A nanobody against a NADAR family protein from Tsukamurella spumae

The target was a NADAR family protein from Tsukamurella spumae, possibly a single domain of it, with this sequence: MRVIDSFRGEHFFLSNFYPVGIRFRGNIFPSAEHAFMSAKTADERRIEAIRTAATPADAQRIGRSVPLVPDWDRIRFDVMAEVITAKFD

The binder was a nanobody that began as: DVQLVESGGGLVQPGGSLRLSCAASESILSLKYIAWYRQGPGEQRELVAVIIRVGITLYADSVKGRFTISRDNAKNMVYLLMSNLRPEDTAVYYCNRGRASPWGQGTQVTVSS

Predicted starting complex, target first:
Amino acid sequence: MRVIDSFRGEHFFLSNFYPVGIRFRGNIFPSAEHAFMSAKTADERRIEAIRTAATPADAQRIGRSVPLVPDWDRIRFDVMAEVITAKFD
Amino acid sequence: DVQLVESGGGLVQPGGSLRLSCAASESILSLKYIAWYRQGPGEQRELVAVIIRVGITLYADSVKGRFTISRDNAKNMVYLLMSNLRPEDTAVYYCNRGRASPWGQGTQVTVSS
């Protein structure tokens, strides 16, 4: 599955970095990137740190260091589908 | 709940094409998204393609450029057009509205010379 960050220019609103409130798994996230990165971990403190990160880049940086949920490599595409559905539905 | 029934699988040669069908028991416009998954021999089920209600489509990297998901709202059908098929595409293919929903029987695709 191609990550939405392949859209640029006139399609910027499709980027995971586009600032938009996303209701995802009972929280509100400032971008698709925030929501996606939060799903990598079950650690509530790290989820909150990601949710409140000032930018999608900061959310990504924090998300790179979190303890991963089981089977992350397999489920990450399903997670992306869920996040994009929440963004555009 | 909505039932989704897969069909259209078969035996094809490498480089060939095949179109899978997913028939819904109710209007597909009531579903937030529909996805195709596949499970190869000895593998776990993996997501292949998604179509979201607003028309956005997403693909696994392994099939991007070769597979196309589409829908026909009037017929309550979702399709997966598979082109340039490879032996590693051999799998049972399922359409579903997410991993948490009950799975159908699927449809077998076998790519073999």

The site was mostly helical. Its hydrophobic residues included L14, F77, A81, I84 and F88, accompanied by polar T85 and charged R74, D78 and, in a loop, D89. Numbering runs sequentially along each chain and follows no antibody scheme. Each step made one or two swaps in the parent, meaning the best design so far. Every structure and binding outcome was computed, and none was measured.

The first step concerned R99->T in CDR3, and predicted binding worsened. The binder's R99 had rested against target D78 and formed a salt bridge with it, despite the like charge of target R74 nearby. The variant could not be placed reliably. Threonine is short and neutral, so losing the bridge probably cost more than relieving the repulsion gained.

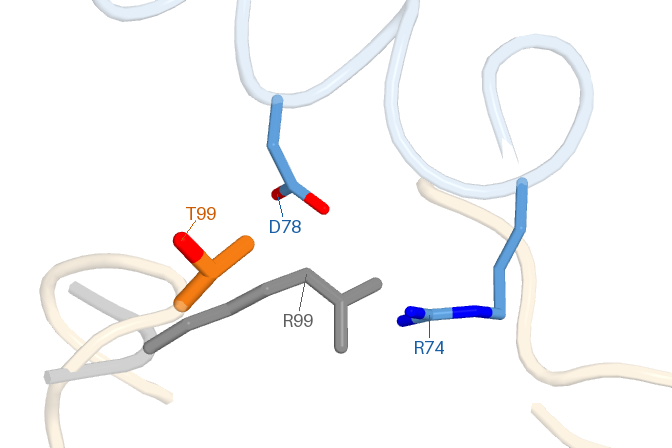
R99->T is shown near target R74 and D78, with the old side chain gray, the new one orange and target residues blue. The close-ups each come from a single predicted structure, whose polar contacts are dashed; some don't hold up in repeat predictions, and the text doesn't count them.

After V54->I + R99->K, modelled binding was worse than the parent's. The binder's V54, in CDR2, had only grazed target F88, and no dependable arrangement emerged for the new pair. Lysine keeps the charge of R99 but lacks the flat guanidinium group that pairs well with a carboxylate such as target D78. That may have mattered, although neither swap was tested alone.

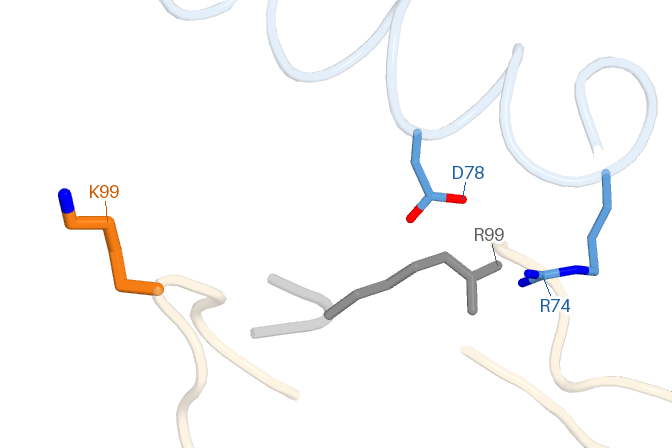
R99->K is shown near target R74 and D78, with the variant laid onto the parent's pose.

Set against the parent, G98->S was predicted to be about equivalent. Neither residue at this CDR3 position kept a steady contact with the target. Elsewhere the binder's I52 gained packing against target T85, without evident benefit, and the swap was not retained.

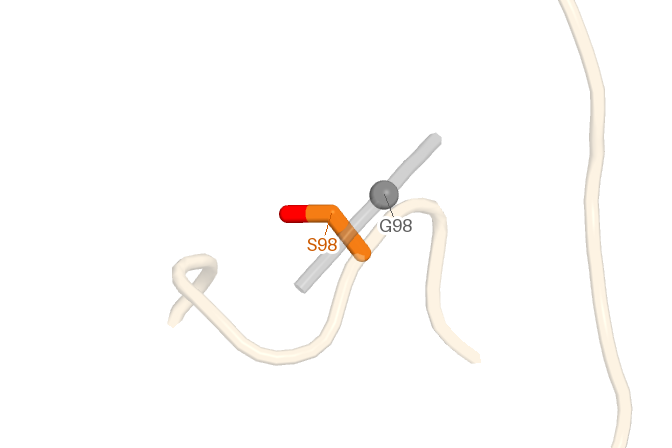
G98->S is shown with no target residue close enough to be drawn.

Y33->N + A100->N was likely an improvement, according to the prediction, and became the parent. In CDR1, Y33 had leaned on target T85; asparagine preserved that contact and added a hydrogen bond, as suits an amide beside a threonine. Position 100, in CDR3, had no steady partner before or after. The binder's K32 also gained a salt bridge to target D89, while its framework Y37 lost a hydrogen bond to target D78. The new polar contacts offer a plausible explanation, but the two swaps share the credit.

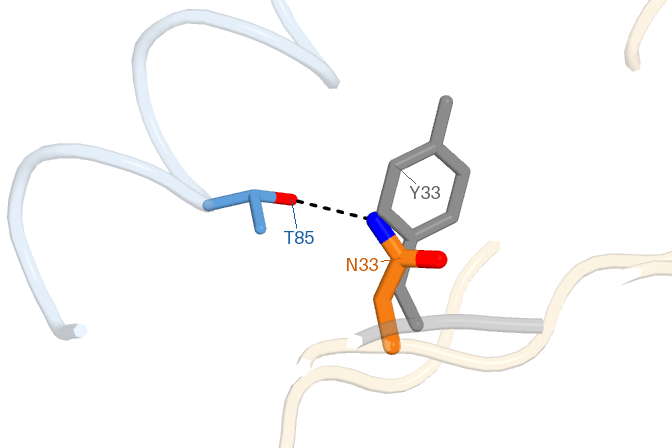
Y33->N is shown beside target T85.

Far weaker binding was computed for N33->D. The parent's N33 had touched and hydrogen-bonded to target T85, whereas the variant found no convincing placement. Aspartate is nearly the same shape, but its side chain cannot donate a hydrogen bond, and its negative charge may have been unwelcome near target D89.

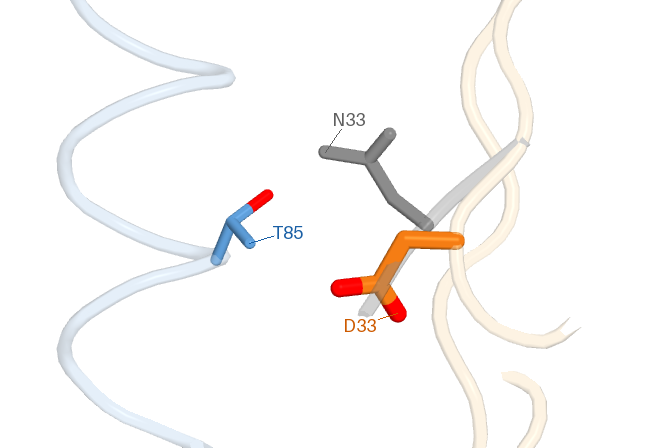
N33->D is shown beside target T85, with the variant laid onto the parent's pose.

The next step evaluated L58->T, which hurt predicted binding severely. This CDR2 leucine had lain across target F77, A81 and I84, which line one face of a helix. The variant's position was uncertain, but a shorter, partly polar side chain would be expected to cover that hydrophobic strip poorly.

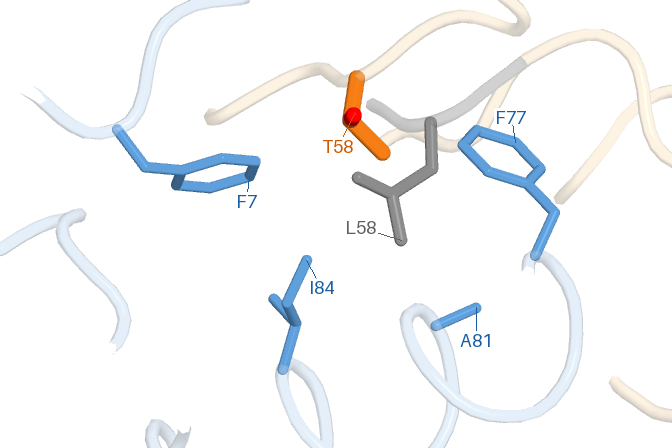
L58->T is shown with target F7, F77, A81 and I84.

With V50->H + I52->V, both in CDR2, modelled binding worsened greatly. V50 had just reached target A81, and I52 had packed against target I84 and T85. No trustworthy complex was obtained. Histidine may have been too bulky and polar, or valine too short, and this step could not separate the two possibilities.

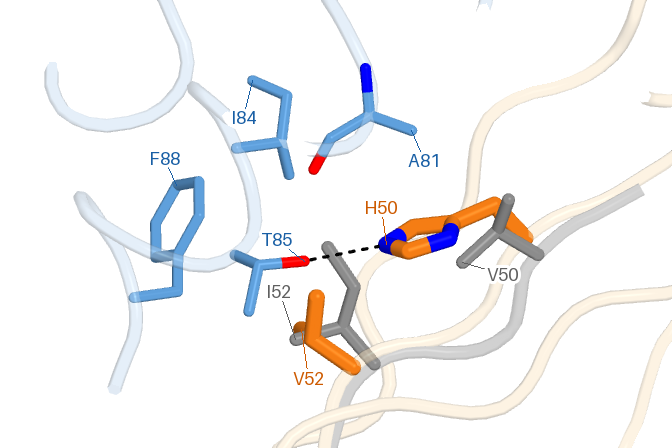
V50->H + I52->V is shown with target A81, I84, T85 and F88.

Binding after I52->F + Y59->P was predicted to be far poorer than the parent's. I52 had fitted against target I84 and T85, while Y59, also in CDR2, had brushed target F77. The variant had no reliable pose. An aromatic ring might have crowded the interface, and proline might have distorted the backbone next to the binder's L58.

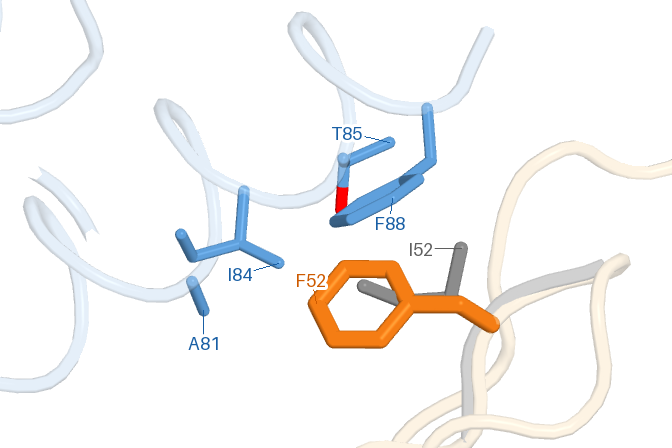
I52->F is shown with target A81, I84, T85 and F88, with the variant laid onto the parent's pose.

Relative to the parent, L58->I came out far worse in predicted binding. Leucine had reached target F77, A81 and I84, but isoleucine kept only I84. The two are equal in size and similarly hydrophobic, differing in where the side chain branches. Threonine also branches next to the backbone, so both swaps at this position suggested that the target's helix needed leucine's shape.

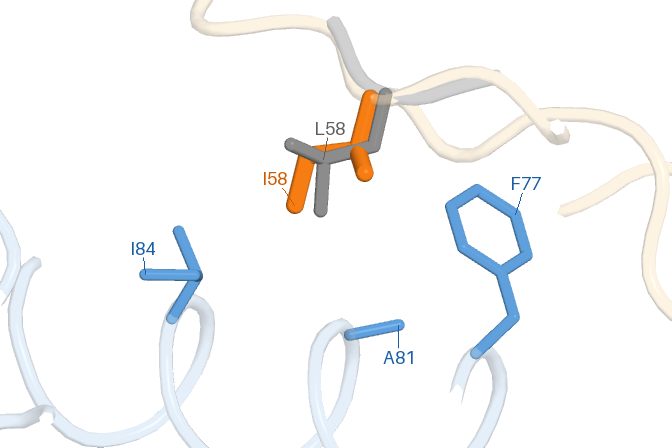
L58->I is shown with target F77, A81 and I84.

L29->A + I56->A was, as modelled, a large setback. In CDR2, I56 had rested on target F88, whereas L29 in CDR1 had made no lasting target contact. The variant could not be positioned with confidence. Trimming I56 presumably removed useful hydrophobic surface, although trimming L29 could also have unsettled its own loop.

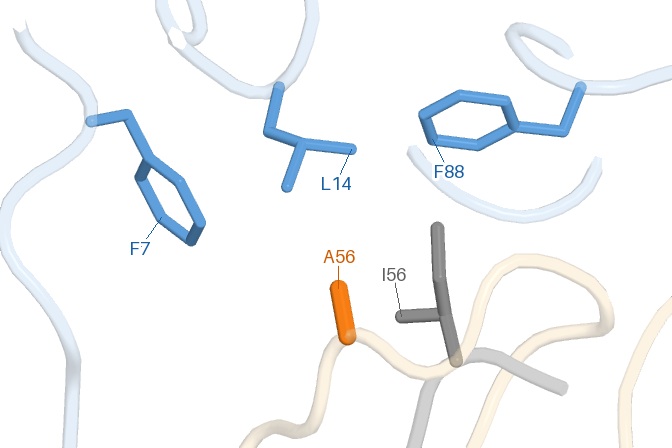
I56->A is shown with target F7, L14 and F88.

For I52->R, the computed result was much weaker binding. Isoleucine had supplied a compact nonpolar surface against target I84 and T85, and no credible pose was found with arginine. A long, charged side chain was probably hard to accommodate there, even with acidic target D89 in the neighborhood.

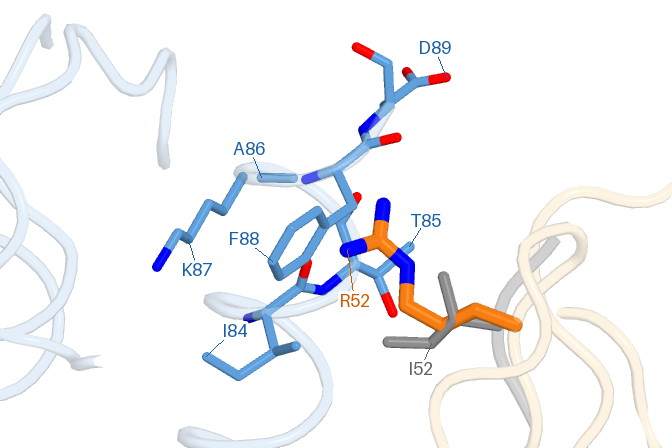
I52->R is shown with target I84, T85, F88 and D89, with the variant laid onto the parent's pose.

The following step evaluated Y59->L, which helped predicted binding and was carried forward. Leucine only skimmed target F77, as tyrosine had, so its own contacts did not explain the gain. A salt bridge appeared, however, between the binder's D61 and target R76. The swap may have acted indirectly, by letting this stretch of the binder settle differently.

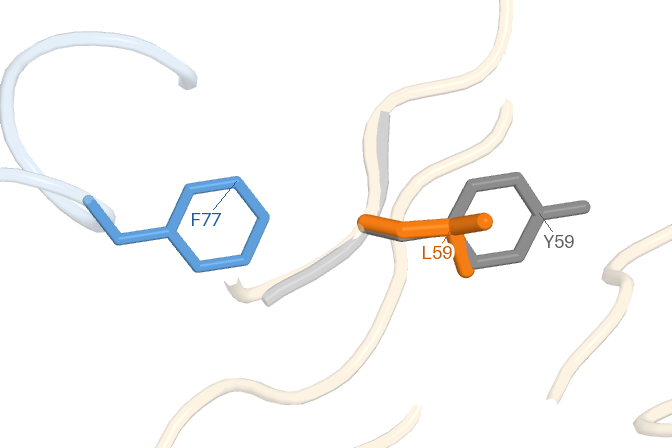
Y59->L is shown beside target F77.

Next came I56->L + R99->Y, and computed binding worsened sharply. In the parent, I56 lay against target L14 and F88, and R99 paired with target D78. The variant's placement remained unresolved. Tyrosine cannot form that salt bridge, and leucine may have fitted the hydrophobic patch less well, so either swap could have contributed.

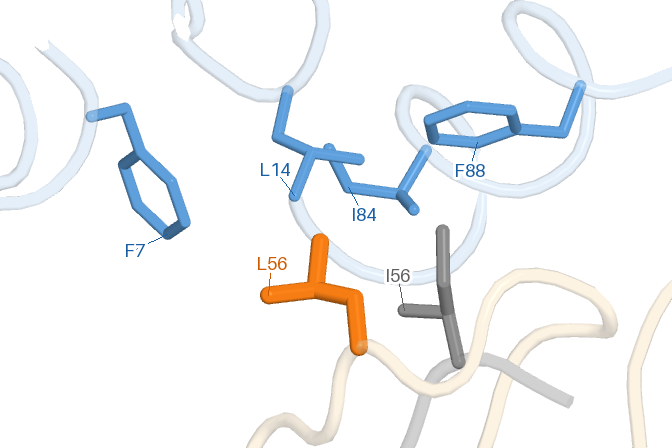
I56->L is shown with target F7, L14, I84 and F88.

Predicted binding after L59->M + S101->A was better than the parent's, and both swaps were kept. Methionine made the same glancing contact with target F77 as leucine, and position 101 in CDR3 had no steady target contact in either form. The contacts did not explain this gain or show which swap produced it.

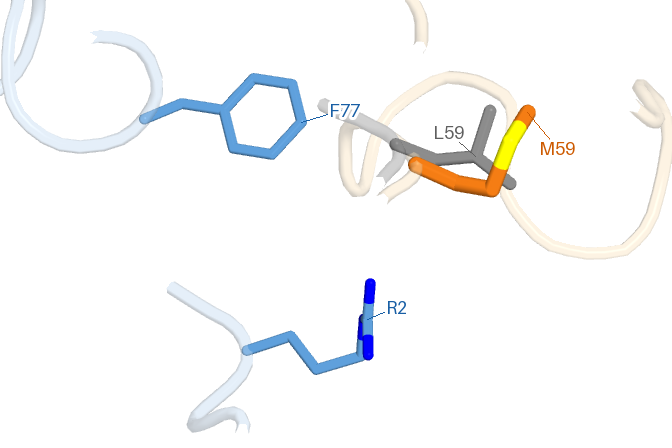
L59->M is shown with target R2 and F77.

Compared with this new parent, I52->V + I56->L was modelled to bind worse. I52 had by now packed against target T85 and F88, and valine retained only T85. I56 had met target L14 and F88, and leucine retained only F88. Both swaps were chemically conservative, yet each gave up a contact, which suggested looser packing around the target's aromatic ring.

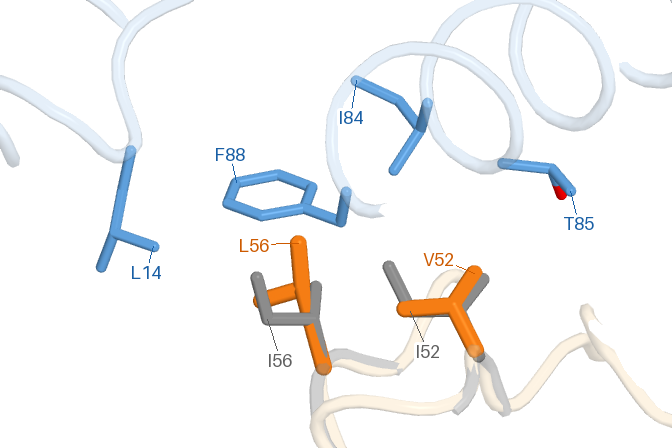
I52->V + I56->L is shown with target L14, I84, T85 and F88.

I52->V + I56->T was likely a setback for predicted binding and was not kept. This time valine met target I84, T85 and F88, and the binder's L58 gained contact with target M80. Threonine, however, only grazed target L14 and F88, where isoleucine had packed. The contacts pointed toward lost hydrophobic coverage at position 56, though the paired swaps left that an inference.

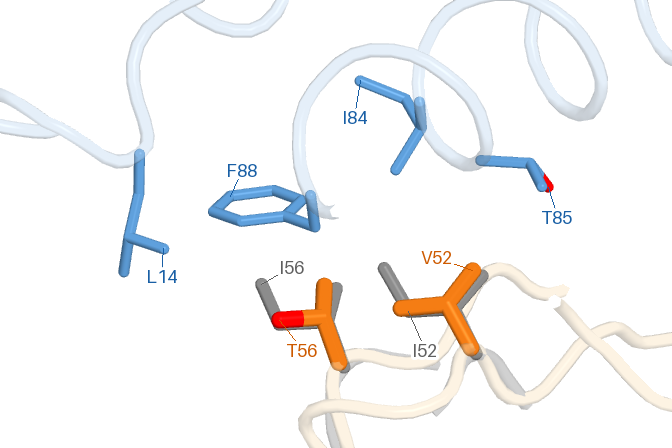
I52->V + I56->T is shown with target L14, I84, T85 and F88.

The best design overall carried Y33->N + Y59->M + A100->N + S101->A. It was predicted to bind far better than the starting nanobody, with moderate confidence in the modelled interface. Its sequence was: DVQLVESGGGLVQPGGSLRLSCAASESILSLKNIAWYRQGPGEQRELVAVIIRVGITLMADSVKGRFTISRDNAKNMVYLLMSNLRPEDTAVYYCNRGRNAPWGQGTQVTVSS

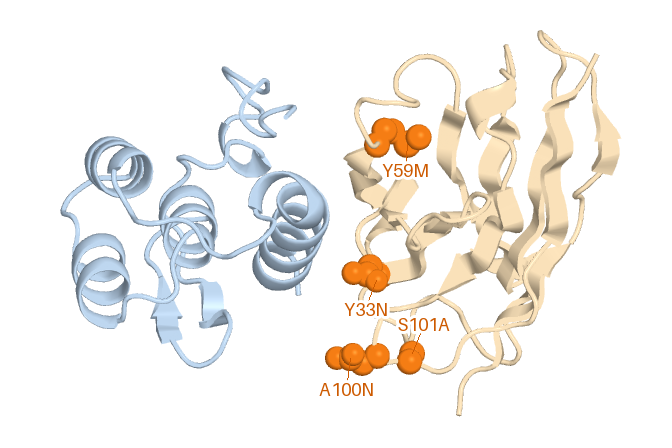
The whole final complex is shown with the target pale blue, the binder pale orange and the side chains that differ from the start as orange spheres.

For this target, the predictions favored a closely fitted hydrophobic CDR2: L58 across target F77, A81 and I84, I52 against T85 and F88, and I56 against L14 and F88. Around it they favored a neutral amide at binder position 33 for target T85, arginine at 99 for target D78, and the positive K32 and R53 for target D89. The framework contributed too, with Q44 hydrogen-bonded to target R74 and L47 and A60 against target F77, although these were never varied.

The predictions disfavored a negative charge at binder position 33, arginine at 52 and branching next to the backbone at 58. Every variant that replaced I52, I56, L58 or R99 fared worse, even with similar side chains, though many carried a second swap. The favored course was to preserve those residues and adjust the margin of the interface, where position 59 accepted leucine or methionine.